Reading a minibinder's interface with the B-cell linker protein SH2 domain

The target is the SH2 domain of chicken B-cell linker protein, an adaptor in B-cell receptor signalling. The site spans several strands, their neighbouring loops and part of a helix, and mixes charged side chains with nonpolar ones.

Target sequence: WYAATCDRKTAEDALYRSNKDGSFLIRKSSGQDSRQPYTLVVFYNRRVYNIPIRFIESTRQYALGREKCGEERFDSVAEIVENHQHTSLVLIDSQNNTKDSTKLKYIV

Starting minibinder, 69 residues: PSEEELERMFRRIERRMKRLGLSKLFERFKKYRSYENMLFFEAILNAYEKGVEDVMGDMEDWLRWEGLQ

Predicted starting complex, target first:
């Protein structure tokens, strides 16, 4: 994996051009906040998901998505990527109440 | 943090978002009242007020998308 230096729109465009389910990249978040340093951008079923990667200062670990009880935490972003190359990531669109899943297959 | 501190944080976020014209986004934020989520959202609002480009996209992403294991 690597942190892309592109902004949100450029990352989305690249993933739409790839047009392969399971395509992904990691970009720096726009907010310049140490608590959300990166965003995992995933393409599935003609949609691009922008999922925050949080950094937890107290334990110096990373977590995917919003804080929730029982969330899995990782010591590195690489561990998040490796984990979801083998275990499906559930993709939720809270606005449309849709749920999909995919493994991370193709780094863009 | 005490319940009173959490309530003060929540109301501070409410006032800031209303002042910024973001009341619809605040209605979506209400269900994420944990201390860590409020701290994170305030950091996004700080960047937004400073004019950091594309921060509105980060707010929407935080509220809309979820990745579960």
């Amino acid at each position: 994996w690597y942190a892309a230096t592109c902004d949100r729109k450029t990352a989305e465009d690249a993933l739409y051009r790839s047009n392969k389910d399971g395509s992904f990249l990691i970009r720096k978040s726009s907010g310049q906040d140490s608590r959300q340093p990166y965003t995992l951008v995933v393409f599935y079923n003609r949609r691009v998901y922008n999922i925050p990667i949080r950094f937890i200062e107290s334990t110096r670990q990373y977590a995917l998505g919003r804080e929730k009880c029982g969330e899995e935490r990782f010591d590195s972003v690489a561990e998040i990527v490796e984990n979801h190359q083998h275990t499906s990531l559930v993709l939720i669109d809270s606005q449309n109440n849709t749920k999909d899943s995919t493994k991370l297959k193709y780094i863009v | 943090p005490s319940e009173e501190e959490l309530e003060r944080m929540f109301r501070r976020i409410e006032r800031r978002m209303k002042r910024l014209g973001l009341s619809k986004l605040f209605e979506r934020f209400k269900k994420y009242r944990s201390y860590e989520n409020m701290l994170f959202f305030e950091a996004i609002l700080n960047a937004y007020e400073k004019g950091v480009e594309d921060v509105m996209g980060d707010m929407e992403d935080w509220l809309r998308w979820e990745g579960l294991q």

All structures and binding effects described here are computed, and none is a laboratory measurement. Each step mutates the best design so far, and its mutations are carried forward only if the prediction improves.

The first step, D61Y, replaces an acid in the binder's fourth helix with an aromatic residue. The starting design has no reliable placement on the target, so Asp61 has no contacts to describe. How does the variant fare? It is predicted to fare worse. It has no dependable placement either, leaving the loss unexplained, and Asp61 stays.

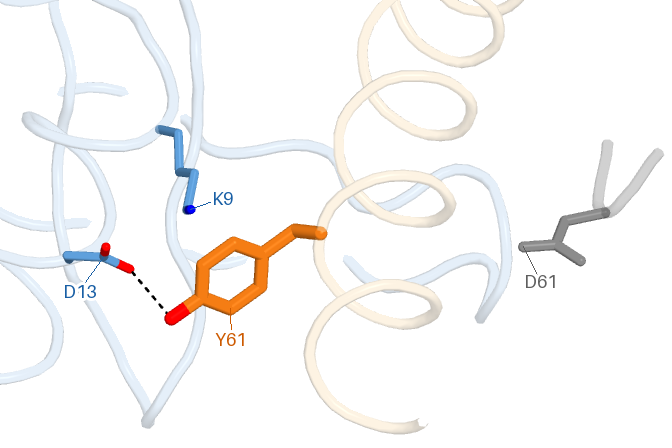
D61Y, with the old binder laid onto the new pose, shows the old side chain in gray, the new one in orange and target Lys9 and Asp13 in blue. In every panel, a dashed line is a polar contact in that particular model; the discussion ignores those that don't recur across predictions.

F40V/A47G shrinks two side chains in the binder's third helix, whose contacts are likewise unknown. Would this give you a better binder? No, the prediction is a worse one, still without a clear position on the target. Valine and glycine both tend to weaken helices, but neither mutation can be blamed separately, and both are dropped.

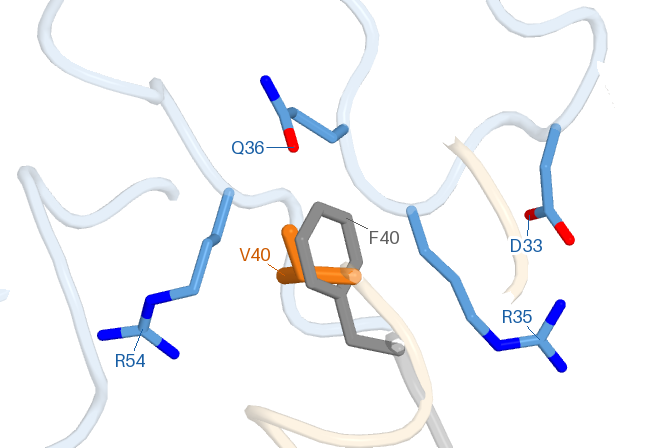
F40V is shown with target Asp33, Arg35, Gln36 and Arg54.

W65F puts a smaller aromatic ring in the binder's short strand, where Trp65 has no assignable partners. What would you expect? Expect stronger binding, probably. The binder now takes a definite position, with Phe65 against target Tyr49, Asn50 and Asp93 and its backbone hydrogen-bonded to target Arg66. The smaller ring may seat more easily in this version of the binder, and W65F is kept.

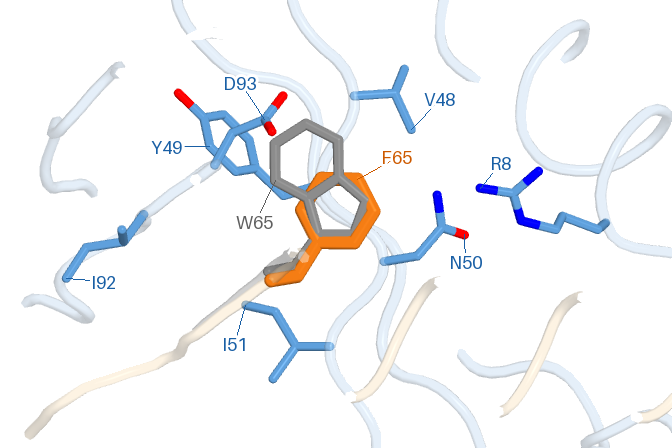
W65F is shown with target residues including Tyr49, Asn50, Ile51 and Asp93.

E36K reverses a charge in the third helix, where Glu36 rests against target Glu67. Does it help, hurt or do nothing? In the prediction it hurts, and the binder's placement becomes uncertain. A lysine beside an acid looks attractive, so the old contact does not explain this, though repulsion from nearby target Arg35 is possible. Glu36 stays.

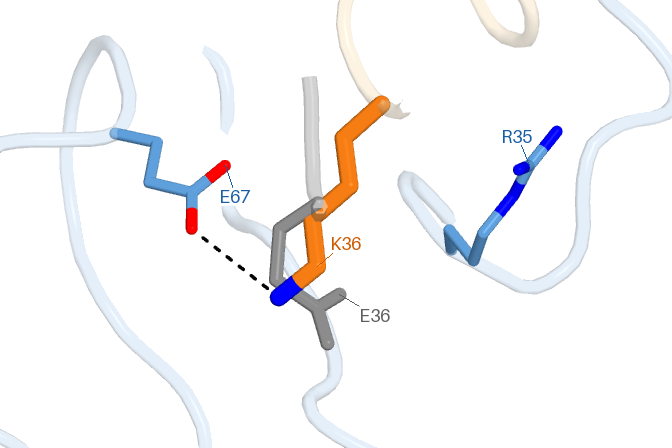
E36K is shown with target Arg35 and Glu67.

F65V exchanges the ring lying against target Tyr49, Asn50 and Asp93 for a small branched side chain. Where does it land relative to the best design so far? Its predicted binding lands below, with no trustworthy arrangement of the complex. Valine suits strands but is probably too small to cover this surface, so Phe65 remains.

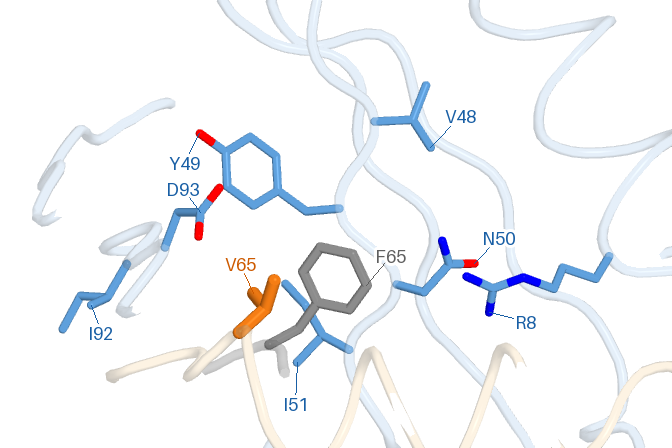
F65V is shown with target residues including Tyr49, Asn50, Ile51 and Asp93.

R64S shortens the end residue of the fourth helix. Binder Arg64 forms a salt bridge with target Asp93, touches Gln95 and makes backbone hydrogen bonds to Ser94. Does binding go down? Yes, predicted binding drops, and the binder loses its defined position. Serine could keep the backbone bonds, which suggests that arginine's charge and reach matter. Arg64 is retained.

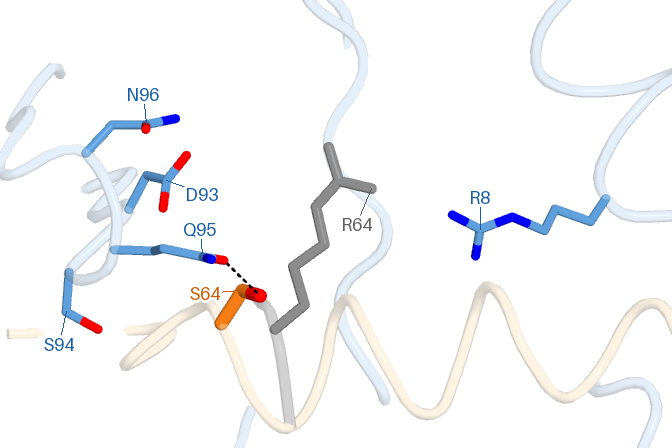
R64S is shown with target Arg8, Asp93, Ser94, Gln95 and Asn96.

G67V adds a side chain to the binder's strand, where Gly67 only grazes target Ile51, Leu64, Lys68, Leu89 and Val90. How does this variant compare? It is predicted to fare better and is carried forward. Val67 sits against target Ile51 and Leu89, and its backbone hydrogen-bonds to Lys68. It probably fills nonpolar space while steadying the strand. Elsewhere, binder Val52 and Asp54 take over contact with target Ser30 from Asp58.

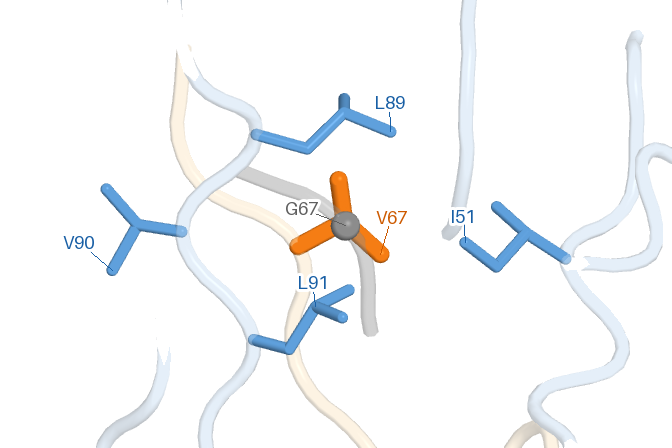
G67V is shown with target Ile51, Leu89, Val90 and Leu91.

G57Y replaces a glycine in the fourth helix whose backbone hydrogen-bonds to target Arg8. Would ordering it get you a better binder? No, an equivalent one is predicted. Tyr57 leans on Arg8, but binder Asp54 stops doing so, and other contacts shift. The gains and losses may cancel, and Gly57 stays.

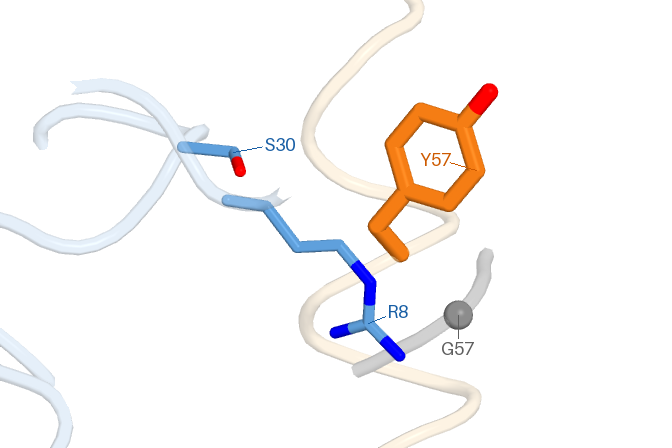
G57Y is shown with target Arg8 and Ser30.

D54N removes a charge from a binder loop. Asp54 touches target Arg8 and hydrogen-bonds to Ser30, while lying near the like charge of target Asp7. What should you expect? Expect roughly unchanged binding. Asn54 only brushes Ser30, so any relief from repulsion may be offset by lost contacts, including the salt bridge from binder Asp58 to target Arg8. The mutation is not kept.

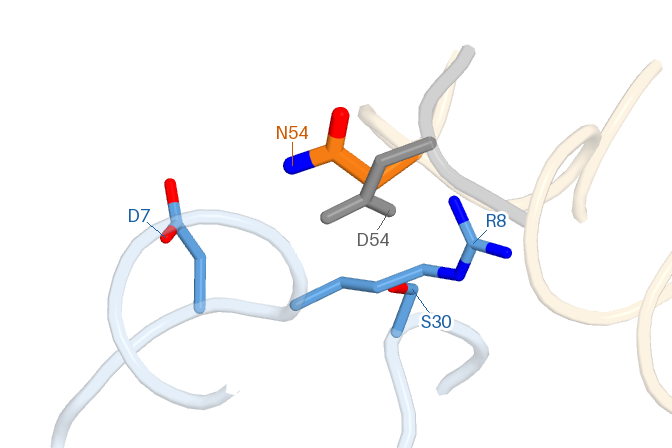
D54N is shown with target Asp7, Arg8 and Ser30.

V55L enlarges a fourth-helix side chain that rests on target Ser30. Is that helpful, harmful or neutral? It is predicted to be very harmful, and the binder can no longer be placed reliably. The space beside this target loop may be too tight for leucine. Val55 stays.

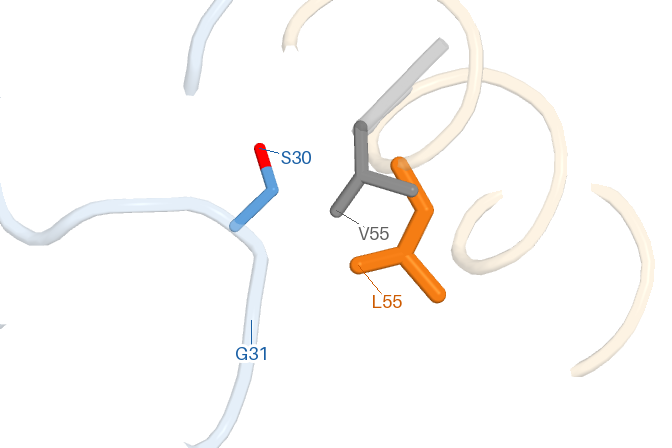
V55L is shown with target Ser30 and Gly31.

D54A trims binder Asp54, still touching target Arg8 and Ser30 and close to Asp7, to a methyl side chain. Where does this one land? Far below the best design so far in predicted binding, with no settled placement, and it is discarded. Asparagine was tolerated, so losing the charge is unlikely to be the whole cause. Side-chain polarity or the loop's shape could be involved.

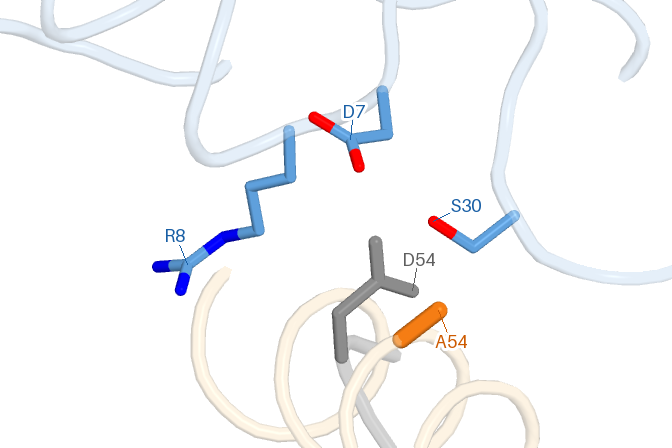
D54A is shown with target Asp7, Arg8 and Ser30.

E66Q neutralizes a strand residue that forms a salt bridge with target Arg66 and pairs its backbone with that of Ile92. If you introduce it, does binding fall? No, computed binding holds steady. Gln66 keeps the backbone pairing, lies against target Arg66 and hydrogen-bonds to that residue's backbone, which may compensate for the salt bridge. With no clear gain, Glu66 remains.

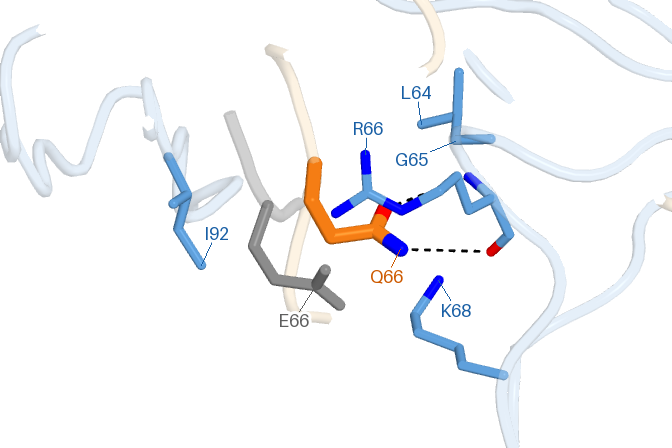
E66Q is shown with target Leu64, Gly65, Arg66, Lys68 and Ile92.

D54G removes the loop side chain that meets target Arg8 and Ser30 near Asp7. How does the binder fare without it? Better, according to the prediction, and the mutation is kept. Gly54 scarcely reaches Ser30, but binder Asp58 gains hydrogen bonds to the backbone of target Ser30 and Gly31 while giving up its salt bridge with Arg8. The loop may need a backbone bend that is easy for glycine, accessible to aspartate and asparagine, and costly for alanine.

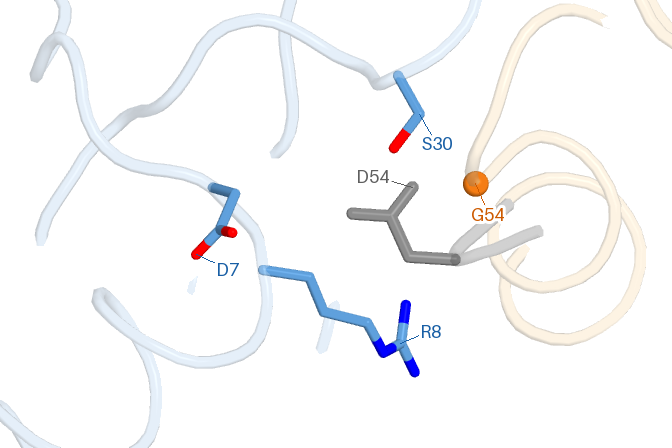
D54G is shown with target Asp7, Arg8 and Ser30.

Y32H changes the ring of a binder loop residue that lies against target Arg66 and hydrogen-bonds to it. Does this buy you a better binder? No, the two are predicted to be about equal. His32 makes the same contacts, suggesting that either polar ring serves, and Tyr32 stays.

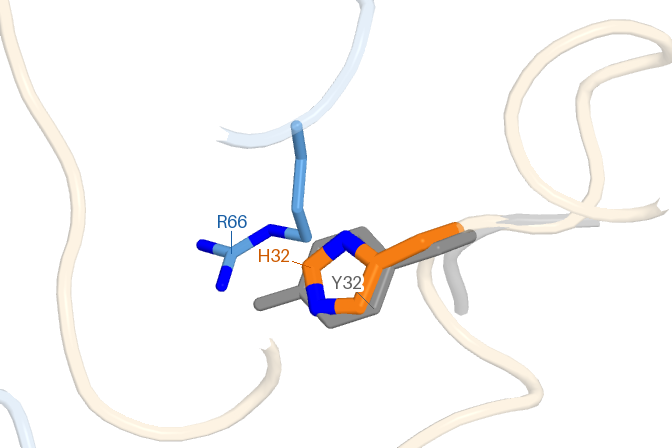
Y32H is shown with target Arg66.

I44M/F65W alters both the third helix, where Ile44 just reaches target Gln36, and the strand, where Phe65 now contacts target Tyr49, Asn50, Ile51 and Asp93. What do you expect from the pair? Stronger binding is predicted, and both are carried forward. Met44 still hardly meets Gln36, whereas Trp65 leaves Asn50 and adds target Arg47, Leu91 and Ile92. Tryptophan did worse than phenylalanine in the starting design, so its fit may depend on surrounding changes such as Val67. Since the mutations come together, neither can take the credit alone.

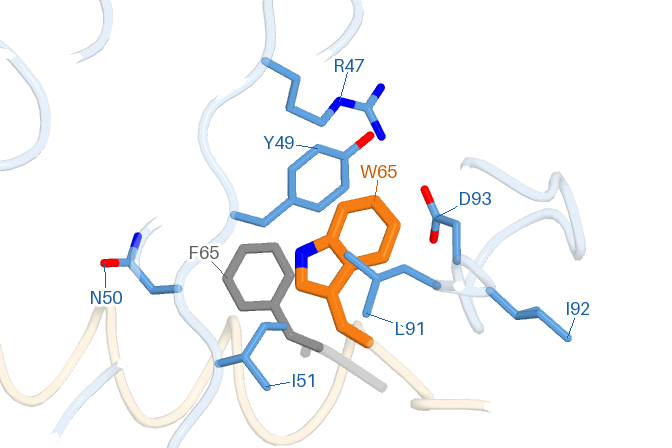
F65W is shown with target residues including Arg47, Tyr49, Ile51, Leu91 and Ile92.

F40N puts a small polar residue in the third helix, where Phe40 presses against target Gln36, Pro52 and Arg54. Where does it land against the best design so far? Above it in predicted binding, and it is kept. Asn40 retains only the Gln36 contact, while binder Trp62 gains a hydrogen bond to Gln36 and Asp58 regains one to the backbone of target Ser30. A small amide may suit this largely polar patch and let neighbouring residues settle.

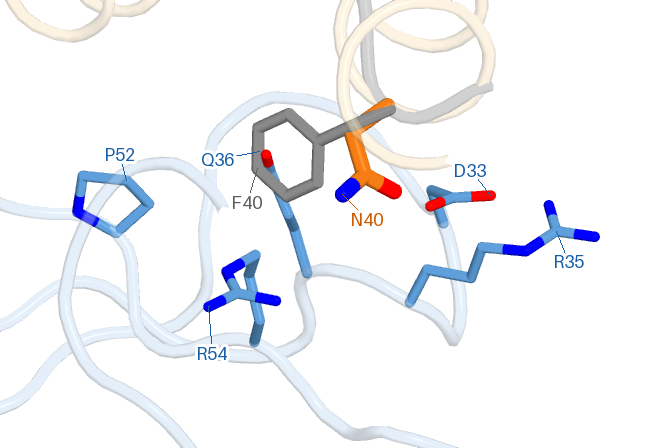
F40N is shown with target Asp33, Arg35, Gln36, Pro52 and Arg54.

The best design overall carries F40N/I44M/D54G/G67V, with position 65 back at tryptophan, and is predicted to bind far better than the start, through a well-defined interface.

Final sequence: PSEEELERMFRRIERRMKRLGLSKLFERFKKYRSYENMLNFEAMLNAYEKGVEGVMGDMEDWLRWEVLQ

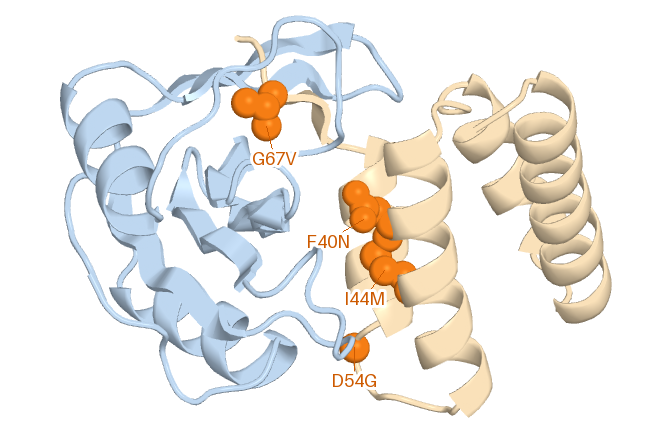
The whole final complex is shown with the target in pale blue, the binder in pale orange and the side chains that differ from the start as orange spheres.

What does this target want from a binder? The predictions favor an interface carried by the fourth helix and the strand after it. They favor an aromatic ring at binder position 65, against target Tyr49 and Ile51, and valine over glycine at 67, which ends up against target Leu64. The backbones of binder residues 64, 66 and 68 pair with those of target Ser94, Ile92 and Val90. Charges are matched as well: binder Arg64 meets target Asp93, binder Asp58 and Asp61 meet target Arg8, and Asp58 also reaches Arg27.

Around this core, the predictions favor glycine at binder position 54 and a small polar residue at 40, and they accept tyrosine or histidine at 32 and glutamate or glutamine at 66. They argue most strongly against alanine at 54 and leucine at 55, and also against lysine at 36, tyrosine at 61, serine at 64 and valine at 65.